# Minibinder variants against a Paraburkholderia DUF971 protein

The target is a DUF971 domain-containing protein from Paraburkholderia.

Target sequence: MNTPLEVRNAPDALSLVWPSGETQRFAHADLRRACPCAACRSARLGGNTLEIAEAIRVREIAPMGYGVQLVFSDGHDRGIFPWRWFEQFDARR

Starting binder: DEEEEEEEFEELLRVAEEIYEAAKRLGFTVDAEVIEDNLVAFYIDLPDGSKMNMMLVDGNLYIRLRPRQ

The two are predicted to dock like this:
């Protein structure tokens, strides 16, 4: 399991740089829609489109060893994203 | 080893349940959920208004204390 060398919050996106040299960029709204918490996952599995404002921002980035906690501008603070989630996200597309 | 991974997941859930029940017995507001088959997240509200977030990942516990606003 790899941990990124850098996690940078830009006004419109979150950027990750990996030890391999690979970089990723995620729009803040995409991260909010993809949140792995139970409520967000349940909404997606039920076929509901999450109604997330495109103006949403990541307000807090808190690494926690195995992953990162993201707190969003809508008050959503259950965004615990394992580092593997970021690695697997592109592999699934 | 798939059999070993299933045993590890079951052990993860047992440990997570003990943590959850202990927090409840202490009077904390606690919620827990499985994020991945090796990760349980805890969301705990403390009496002083602060929050504690935890990740139980395999045999490791990662804790972040969030001061009250």
């Amino acid at each position: 399991m790899n941990t990124p060398l850098e996690v940078r919050n830009a006004p419109d996106a979150l950027s990750l740089v990996w030890p391999s040299g690979e970089t990723q960029r995620f729009a803040h709204a995409d991260l909010r829609r993809a949140c792995p918490c139970a409520a967000c996952r349940s909404a997606r599995l039920g076929g509901n489109t999450l109604e997330i404002a495109e103006a949403i921002r990541v307000r807090e980035i808190a690494p926690m060893g195995y992953g990162v906690q993201l707190v969003f501008s809508d008050g959503h603070d259950r965004g615990i994203f394992p580092w593997r989630w970021f690695e697997q996200f592109d592999a699934r597309r | 080893d798939e059999e070993e991974e299933e045993e590890e997941f079951e052990e993860l859930l047992r440990v997570a349940e003990e943590i959850y029940e202990a927090a409840k017995r202490l009077g904390f507001t606690v919620d827990a959920e499985v994020i991945e088959d090796n990760l349980v997240a805890f969301y705990i509200d403390l009496p002083d208004g602060s929050k504690m977030n935890m990740m139980l990942v395999d045999g490791n516990l990662y804790i972040r204390l969030r001061p009250r606003q």

Every structure and outcome here is a computed prediction, and none is a laboratory measurement.

## 1. Glu36Met and Arg64Asn

Binder Glu36, on strand 1, rests on target Pro82. Binder Arg64, on strand 4, pairs with target Glu60, packs against Ala62 and Met64, and hydrogen-bonds to Gln69.

The mutant is predicted to associate more readily than the starting design and becomes the baseline. Met36 covers target Pro82 and Arg84, plausibly a better nonpolar fit. Asn64 keeps the Met64 and Gln69 contacts, while binder Arg66 takes over the Glu60 salt bridge. Either replacement could explain the gain.

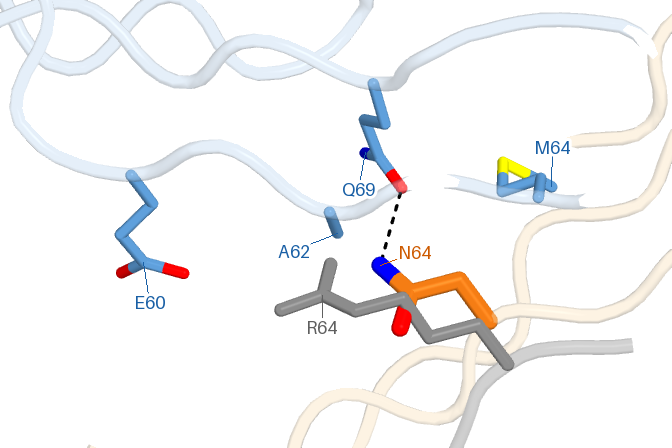
Arg64Asn near target Glu60, Ala62, Met64 and Gln69, with the old side chain gray, the new one orange and target residues blue. Dashes in these pictures mark polar contacts in a single prediction; the text goes by what most predictions agree on, which may be fewer bonds.

## 2. Tyr43His and Asn53Met

Binder Tyr43, on strand 2, lies against target Arg78 and Ile80. Binder Asn53, on strand 3, touches and hydrogen-bonds to target Gln69.

Predicted affinity is far below the baseline's. His43 keeps both partners. Met53 packs against target Met64, Gln69 and Ile80 but loses the hydrogen bond, and binder Asp31 stops packing on target Arg78. Added nonpolar contact apparently does not compensate.

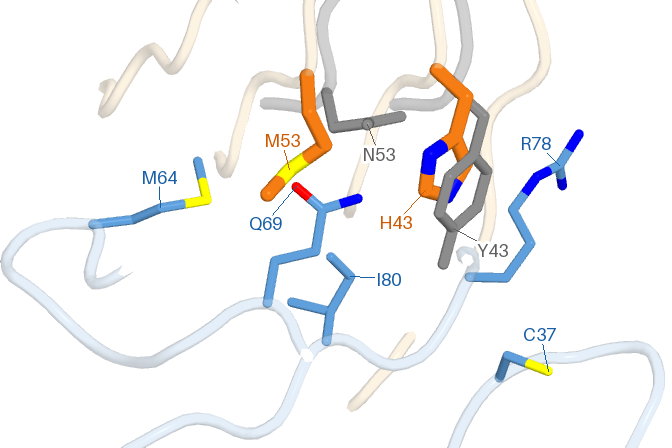
Asn53Met and Tyr43His with target Met64, Gln69, Arg78 and Ile80.

## 3. Asn38Trp and Asn53His

Binder Asn38, in a loop, hydrogen-bonds to target Tyr66, as binder Asn53 does to target Gln69.

The model suggests much weaker binding. Trp38 turns to target Met1, Pro82 and Arg84, while His53 keeps the Gln69 bond and touches Asp77. Binder Met36 loses target Arg84 and binder Leu39 loses target Tyr66, so the bulky indole may displace its neighbors.

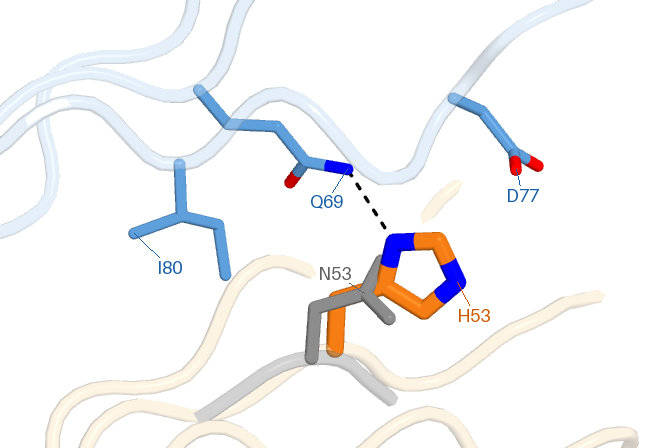
Asn53His with target Gln69, Asp77 and Ile80.

## 4. Ala41Met

Binder Ala41, on strand 2, only grazes target Ile80.

This mutant is expected to associate far less readily, and no reliable complex emerges. The position probably has too little room for methionine.

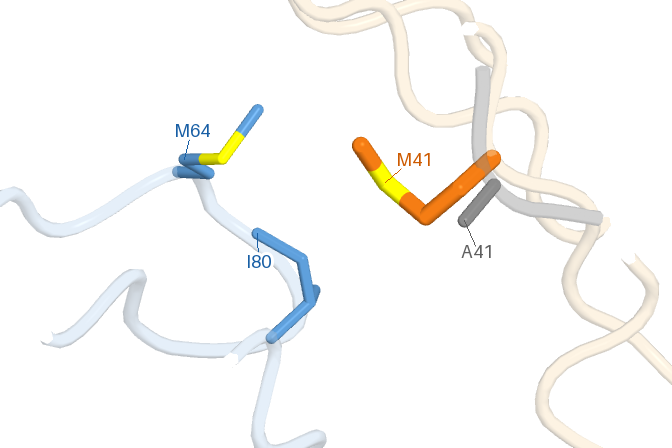
Ala41Met with target Met64 and Ile80.

## 5. Asp31Glu and Asn64Ser

Binder Asp31, on strand 1, packs and forms a salt bridge with target Arg78. Binder Asn64 touches target Met64 and hydrogen-bonds to Gln69.

Computed affinity falls below the baseline's. Ser64 preserves both contacts. Glu31 keeps the salt bridge without the packing, and binder Asn38 loses its bond to target Tyr66. The longer acid may fit less snugly, though neither replacement is tested alone.

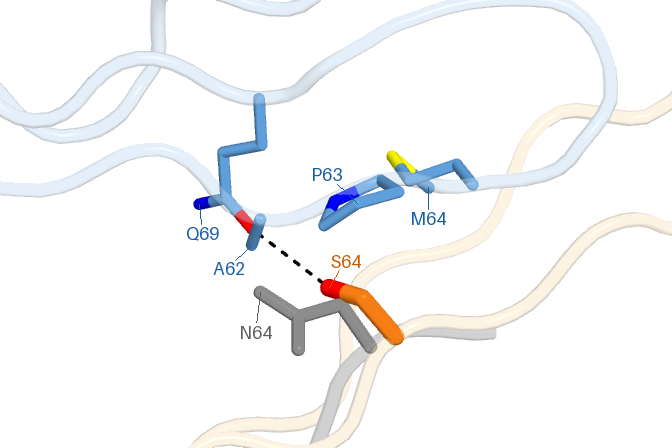
Asn64Ser with target Ala62, Pro63, Met64 and Gln69.

## 6. Tyr62His and Arg66Ile

On strand 4, binder Tyr62 covers target Met64, Gly65 and Tyr66, and binder Arg66 bridges target Glu60 and Asp77.

Binding is predicted to weaken. His62 hydrogen-bonds to the target's Met64 backbone but leaves Gly65, and Ile66 merely rests on Asp77. Binder contacts with target Tyr66 and Ile80 also thin out. New polar contacts elsewhere seem not to repay these losses and the two missing salt bridges.

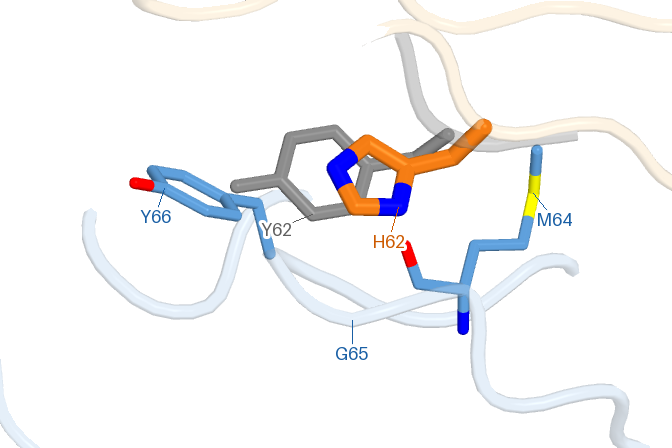
Tyr62His with target Met64, Gly65 and Tyr66.

## 7. Asn53Ser

Binder Asn53 both packs against target Gln69 and hydrogen-bonds to it.

The modelled mutant associates more readily and becomes the baseline. Ser53 keeps only the hydrogen bond. Given the losses in mutants carrying methionine or histidine here, a small polar group likely suits this spot by bonding without crowding.

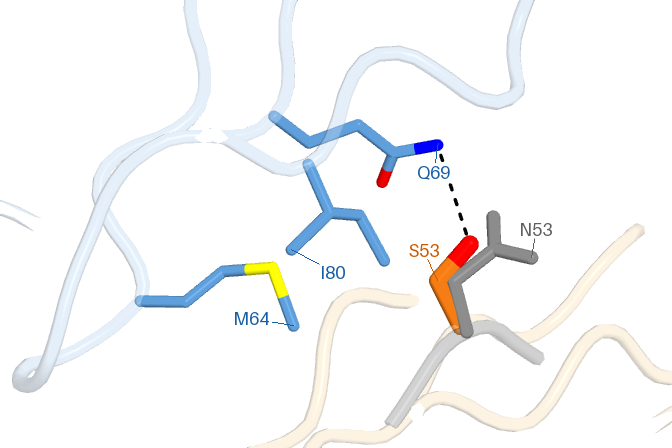
Asn53Ser with target Met64, Gln69 and Ile80.

## 8. Asp31Trp and Glu33Phe

Binder Asp31 pairs with target Arg78. Its strand 1 neighbor Glu33 lies against target Cys37 and Ala38 and hydrogen-bonds to the Ala38 backbone.

Predicted affinity drops sharply, with no dependable pose. Two large aromatics cannot reproduce the acids' charge pairing and hydrogen bonding, which may anchor this edge.

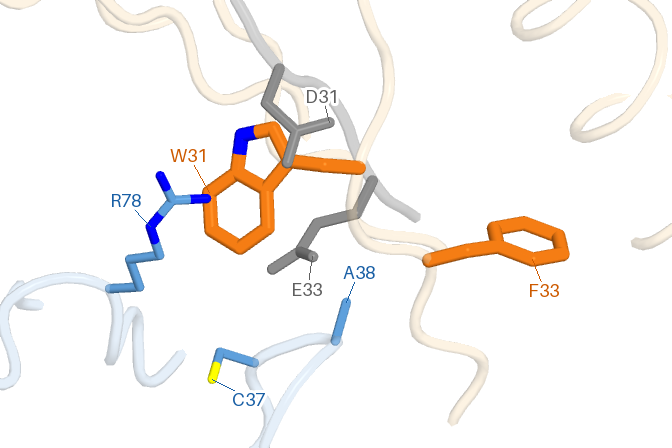
Glu33Phe and Asp31Trp with target Cys37, Ala38 and Arg78.

## 9. Ile63Tyr and Asn64Leu

Binder Ile63, on strand 4, brushes target Met64. Binder Asn64 packs against that methionine and bonds to target Gln69.

The mutant is expected to bind much less strongly. Tyr63 remains marginal. Leu64 touches target Ala62 and Met64 but cannot hydrogen-bond to Gln69, and binder Asn38 releases target Tyr66. The missing bonds may matter, or the tyrosine may disturb the binder's fold.

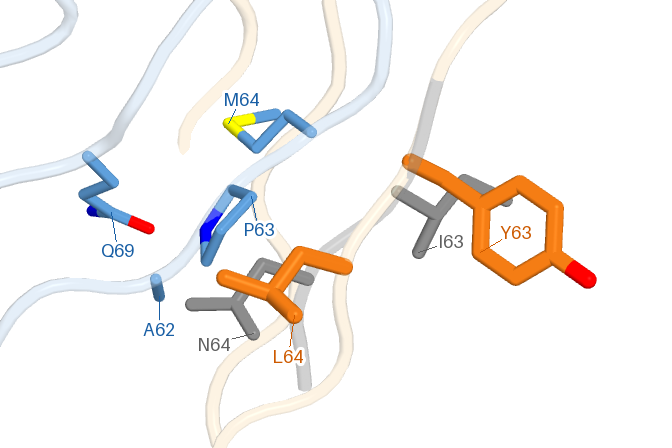
Asn64Leu and Ile63Tyr with target Ala62, Pro63, Met64 and Gln69.

## 10. Glu33Met and Val57Ala

Binder Glu33 engages target Cys37 and Ala38, while binder Val57, on strand 3, rests on target Tyr66.

Predicted association is far poorer, and the binder finds no trustworthy placement. Losing the carboxylate beside the target's Ala38 backbone is one possible cause, and reduced packing on Tyr66 is another.

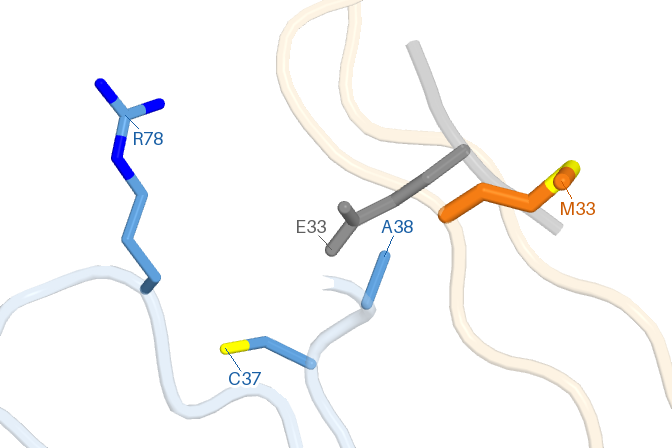
Glu33Met with target Cys37, Ala38 and Arg78.

## 11. Asn38Arg and Asn64Gly

Binder Asn38 hydrogen-bonds to target Tyr66, and binder Asn64 contacts target Met64 and Gln69.

Computed affinity is much lower. Arg38 sits near target Arg84, where like charges presumably repel. Gly64 scarcely reaches target Met64 and loses Gln69. Binder Val34 also loses its backbone bond to target Arg41, although some packing is added elsewhere.

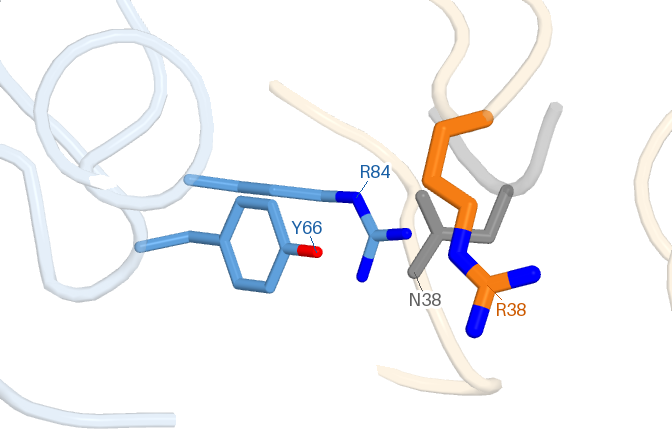
Asn38Arg with target Tyr66 and Arg84.

## 12. Val34Met and Leu39Val

Binder Val34, on strand 1, makes a backbone hydrogen bond to target Arg41. Binder Leu39, on strand 2, touches target Tyr66 and Pro82.

The model favors stronger binding, and this mutant becomes the baseline. Met34 has no persistent contact here, Val39 keeps only Pro82, and binder Asn38 loses its Tyr66 bond. However, binder Ile35, Met36 and Met55 gain target Ile80, Trp85 and Gly67 respectively, suggesting that the sheet settles more closely.

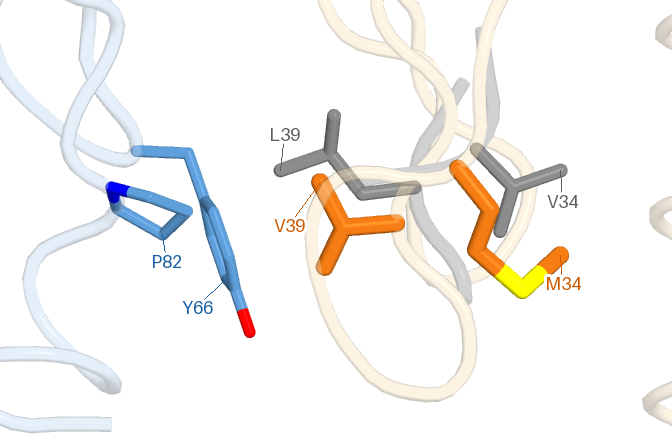
Leu39Val and Val34Met with target Tyr66 and Pro82.

## 13. Val57Ala and Ile63Val

Binder Val57 packs against target Tyr66, and binder Ile63 lightly touches target Met64.

The mutant is predicted to associate more readily and becomes the baseline. Both contacts persist, and binder Asp58 now reaches Tyr66, perhaps because alanine lets the adjoining loop approach. Ala57 is tolerated here, which points toward Glu33Met as the trouble in mutant 10, though the backgrounds differ.

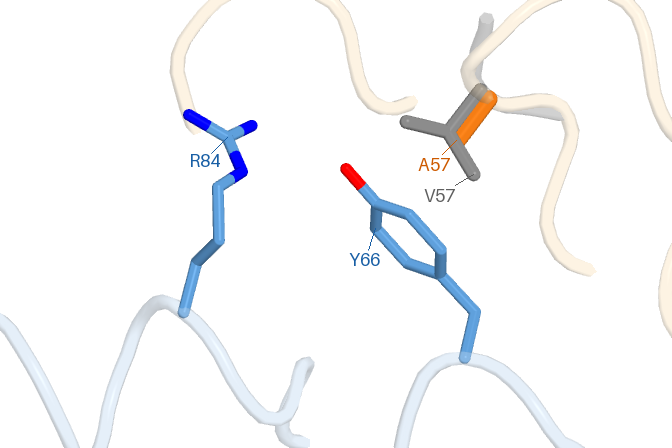
Val57Ala with target Tyr66 and Arg84.

## 14. Met36Glu and Arg66Tyr

Binder Met36 covers target Pro82, Arg84 and Trp85. Binder Arg66 pairs with target Glu60 and Asp77 and touches Val71.

Modelled affinity is far lower. Glu36 only skims target Pro82, Trp85 and Gln88, and Tyr66 of the binder hardly reaches target Gln69. Binder Asp37 loses a backbone bond to target Arg84. Giving up both a nonpolar patch and two salt bridges probably explains the drop.

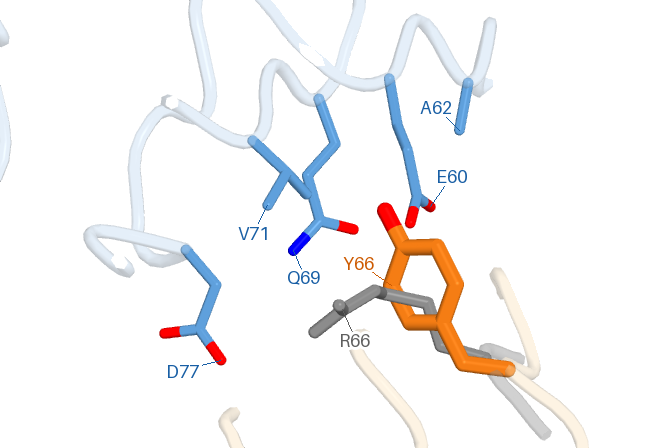
Arg66Tyr with target Glu60, Ala62, Gln69, Val71 and Asp77.

## 15. Met54Phe and Met55Ile

On strand 3, binder Met54 grazes target Met64 and Ile80, while binder Met55 spans target Met64, Tyr66, Gly67 and Ile80.

Binding is expected to be much weaker. Phe54 makes no lasting contact, and Ile55 keeps only Tyr66 and Ile80. Binder Tyr43, Ala57 and Asp58 also lose packing. Branched isoleucine may lack methionine's reach, though Phe54 could contribute.

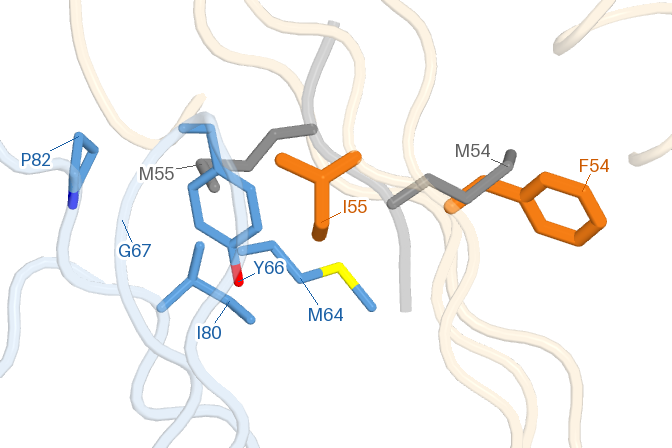
Met55Ile and Met54Phe with target Met64, Tyr66, Gly67, Ile80 and Pro82.

## 16. Asp1Gly and Met34Val

Binder Asp1, at the chain's start, has no regular target partner. In the current baseline, binder Met34 makes a backbone hydrogen bond to target Arg41.

Predicted association is about the same, so the baseline stays. Gly1 remains uninvolved, Val34 just brushes Arg41, and binder Val39 picks up target Pro82. Methionine at 34 appears dispensable, hinting that Leu39Val mattered more in mutant 12.

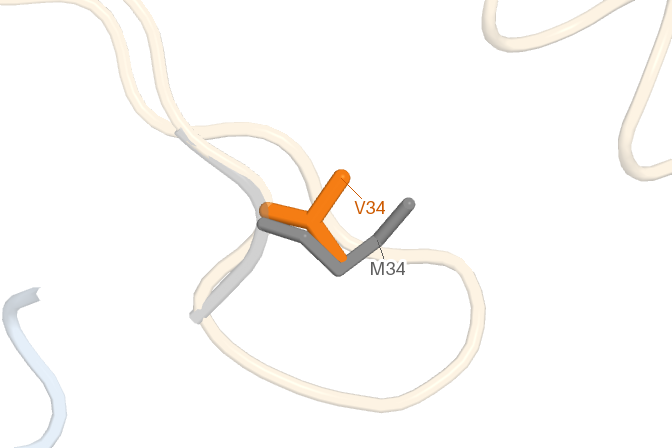
Met34Val, with no target residue close enough to draw.

## 17. Asp58Tyr and Gln69Ser

Binder Asp58, in a loop, rests on target Tyr66. The binder's terminal Gln69 barely meets target Glu60.

Computed affinity falls steeply. Tyr58 still touches target Tyr66, and Ser69 has no stable partner. Binder Met55 loses target Met64 and Gly67, and binder Asp37 loses its bond to target Arg84. The larger ring may push the sheet out of place.

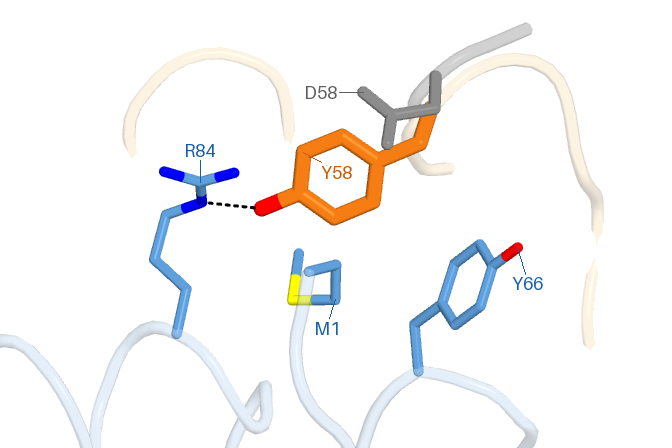
Asp58Tyr with target Met1, Tyr66 and Arg84.

## 18. Ala57Met

Binder Ala57 sits against target Tyr66.

The mutant is predicted to bind less strongly. Met57 reaches target Pro82 and Arg84 instead. Binder Asp58 trades Tyr66 for a salt bridge with Arg84, and binder Met55 loses target Met64 and Gly67. A long side chain here seems to lever the binder off the target's Met64–Gly67 loop.

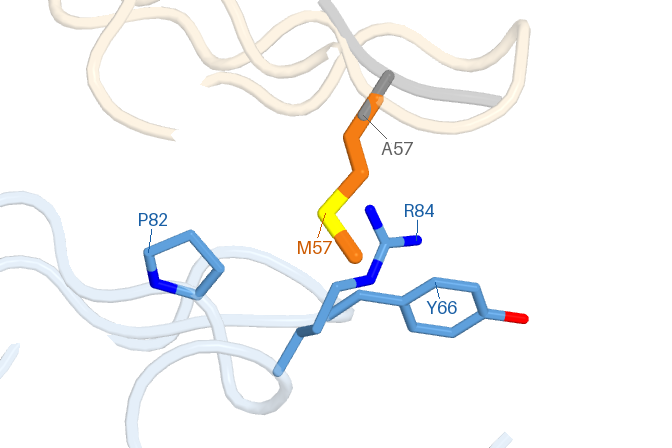
Ala57Met with target Tyr66, Pro82 and Arg84.

## 19. Met54Pro and Arg66Asn

Binder Met54 lightly contacts target Met64 and Ile80. Binder Arg66 bridges target Glu60 and Asp77 and packs on Val71.

Modelled association is far poorer. Neither new residue holds a target contact, and binder Met55 and Asn64 lose some packing, though binder Arg68 now pairs with target Asp77. Proline probably distorts strand 3, while asparagine lacks arginine's charge and length.

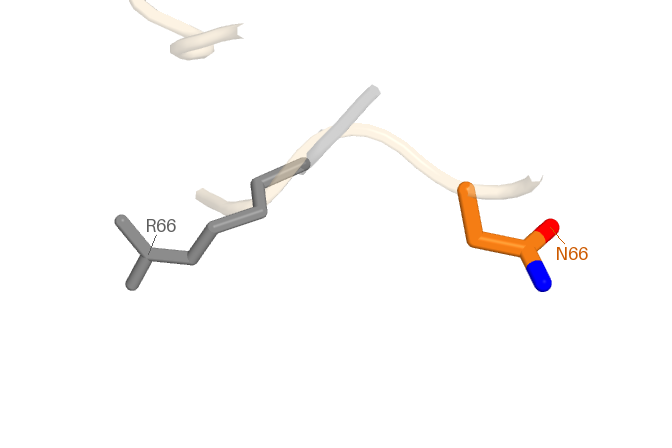
Arg66Asn, with the old binder laid onto the new pose and no target residue close enough to draw.

## The best design and what the target wants

Mutant 13 is the best overall, with a confidently modelled interface and predicted binding far stronger than the starting design's. It carries Val34Met, Glu36Met, Leu39Val, Asn53Ser, Val57Ala, Ile63Val and Arg64Asn.

Final binder: DEEEEEEEFEELLRVAEEIYEAAKRLGFTVDAEMIMDNVVAFYIDLPDGSKMSMMLADGNLYVNLRPRQ

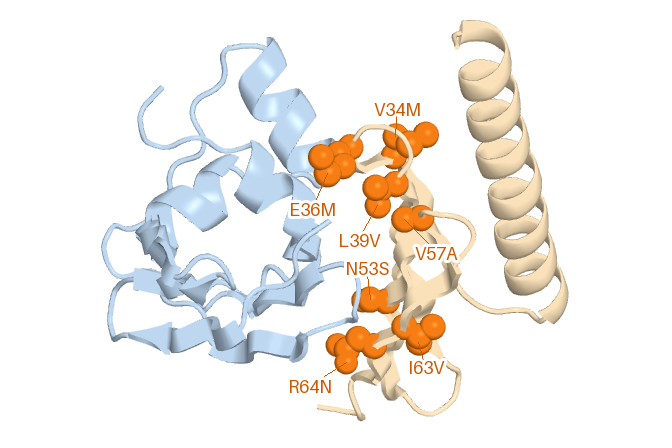
The final complex, with the target pale blue, the binder pale orange and side chains that differ from the start as orange spheres.

The predictions favor a binder sheet with nonpolar packing framed by complementary charges. Binder Ile35, Met36, Tyr43, Met55 and Tyr62 supply the packing, covering the target's Ile80–Trp85 stretch and Met64–Gly67 loop. Acids at binder positions 31 and 33 meet target Arg78, with Glu33 also bonding to the Ala38 backbone. Binder Lys51 pairs with target Asp77, and binder Arg66 with both Asp77 and Glu60.

Target Gln69 appears best served by compact hydrogen-bonding partners, binder Ser53 and Asn64. Alanine is favored at binder positions 41 and 57, where methionine alone lowers predicted affinity.

The models discourage bulk at binder positions 38, 53 and 58, positive charge beside target Arg84, proline within strand 3, and removal of the charges at binder positions 31, 33 and 66. These warnings come from paired replacements, so they are less certain than the single-replacement findings.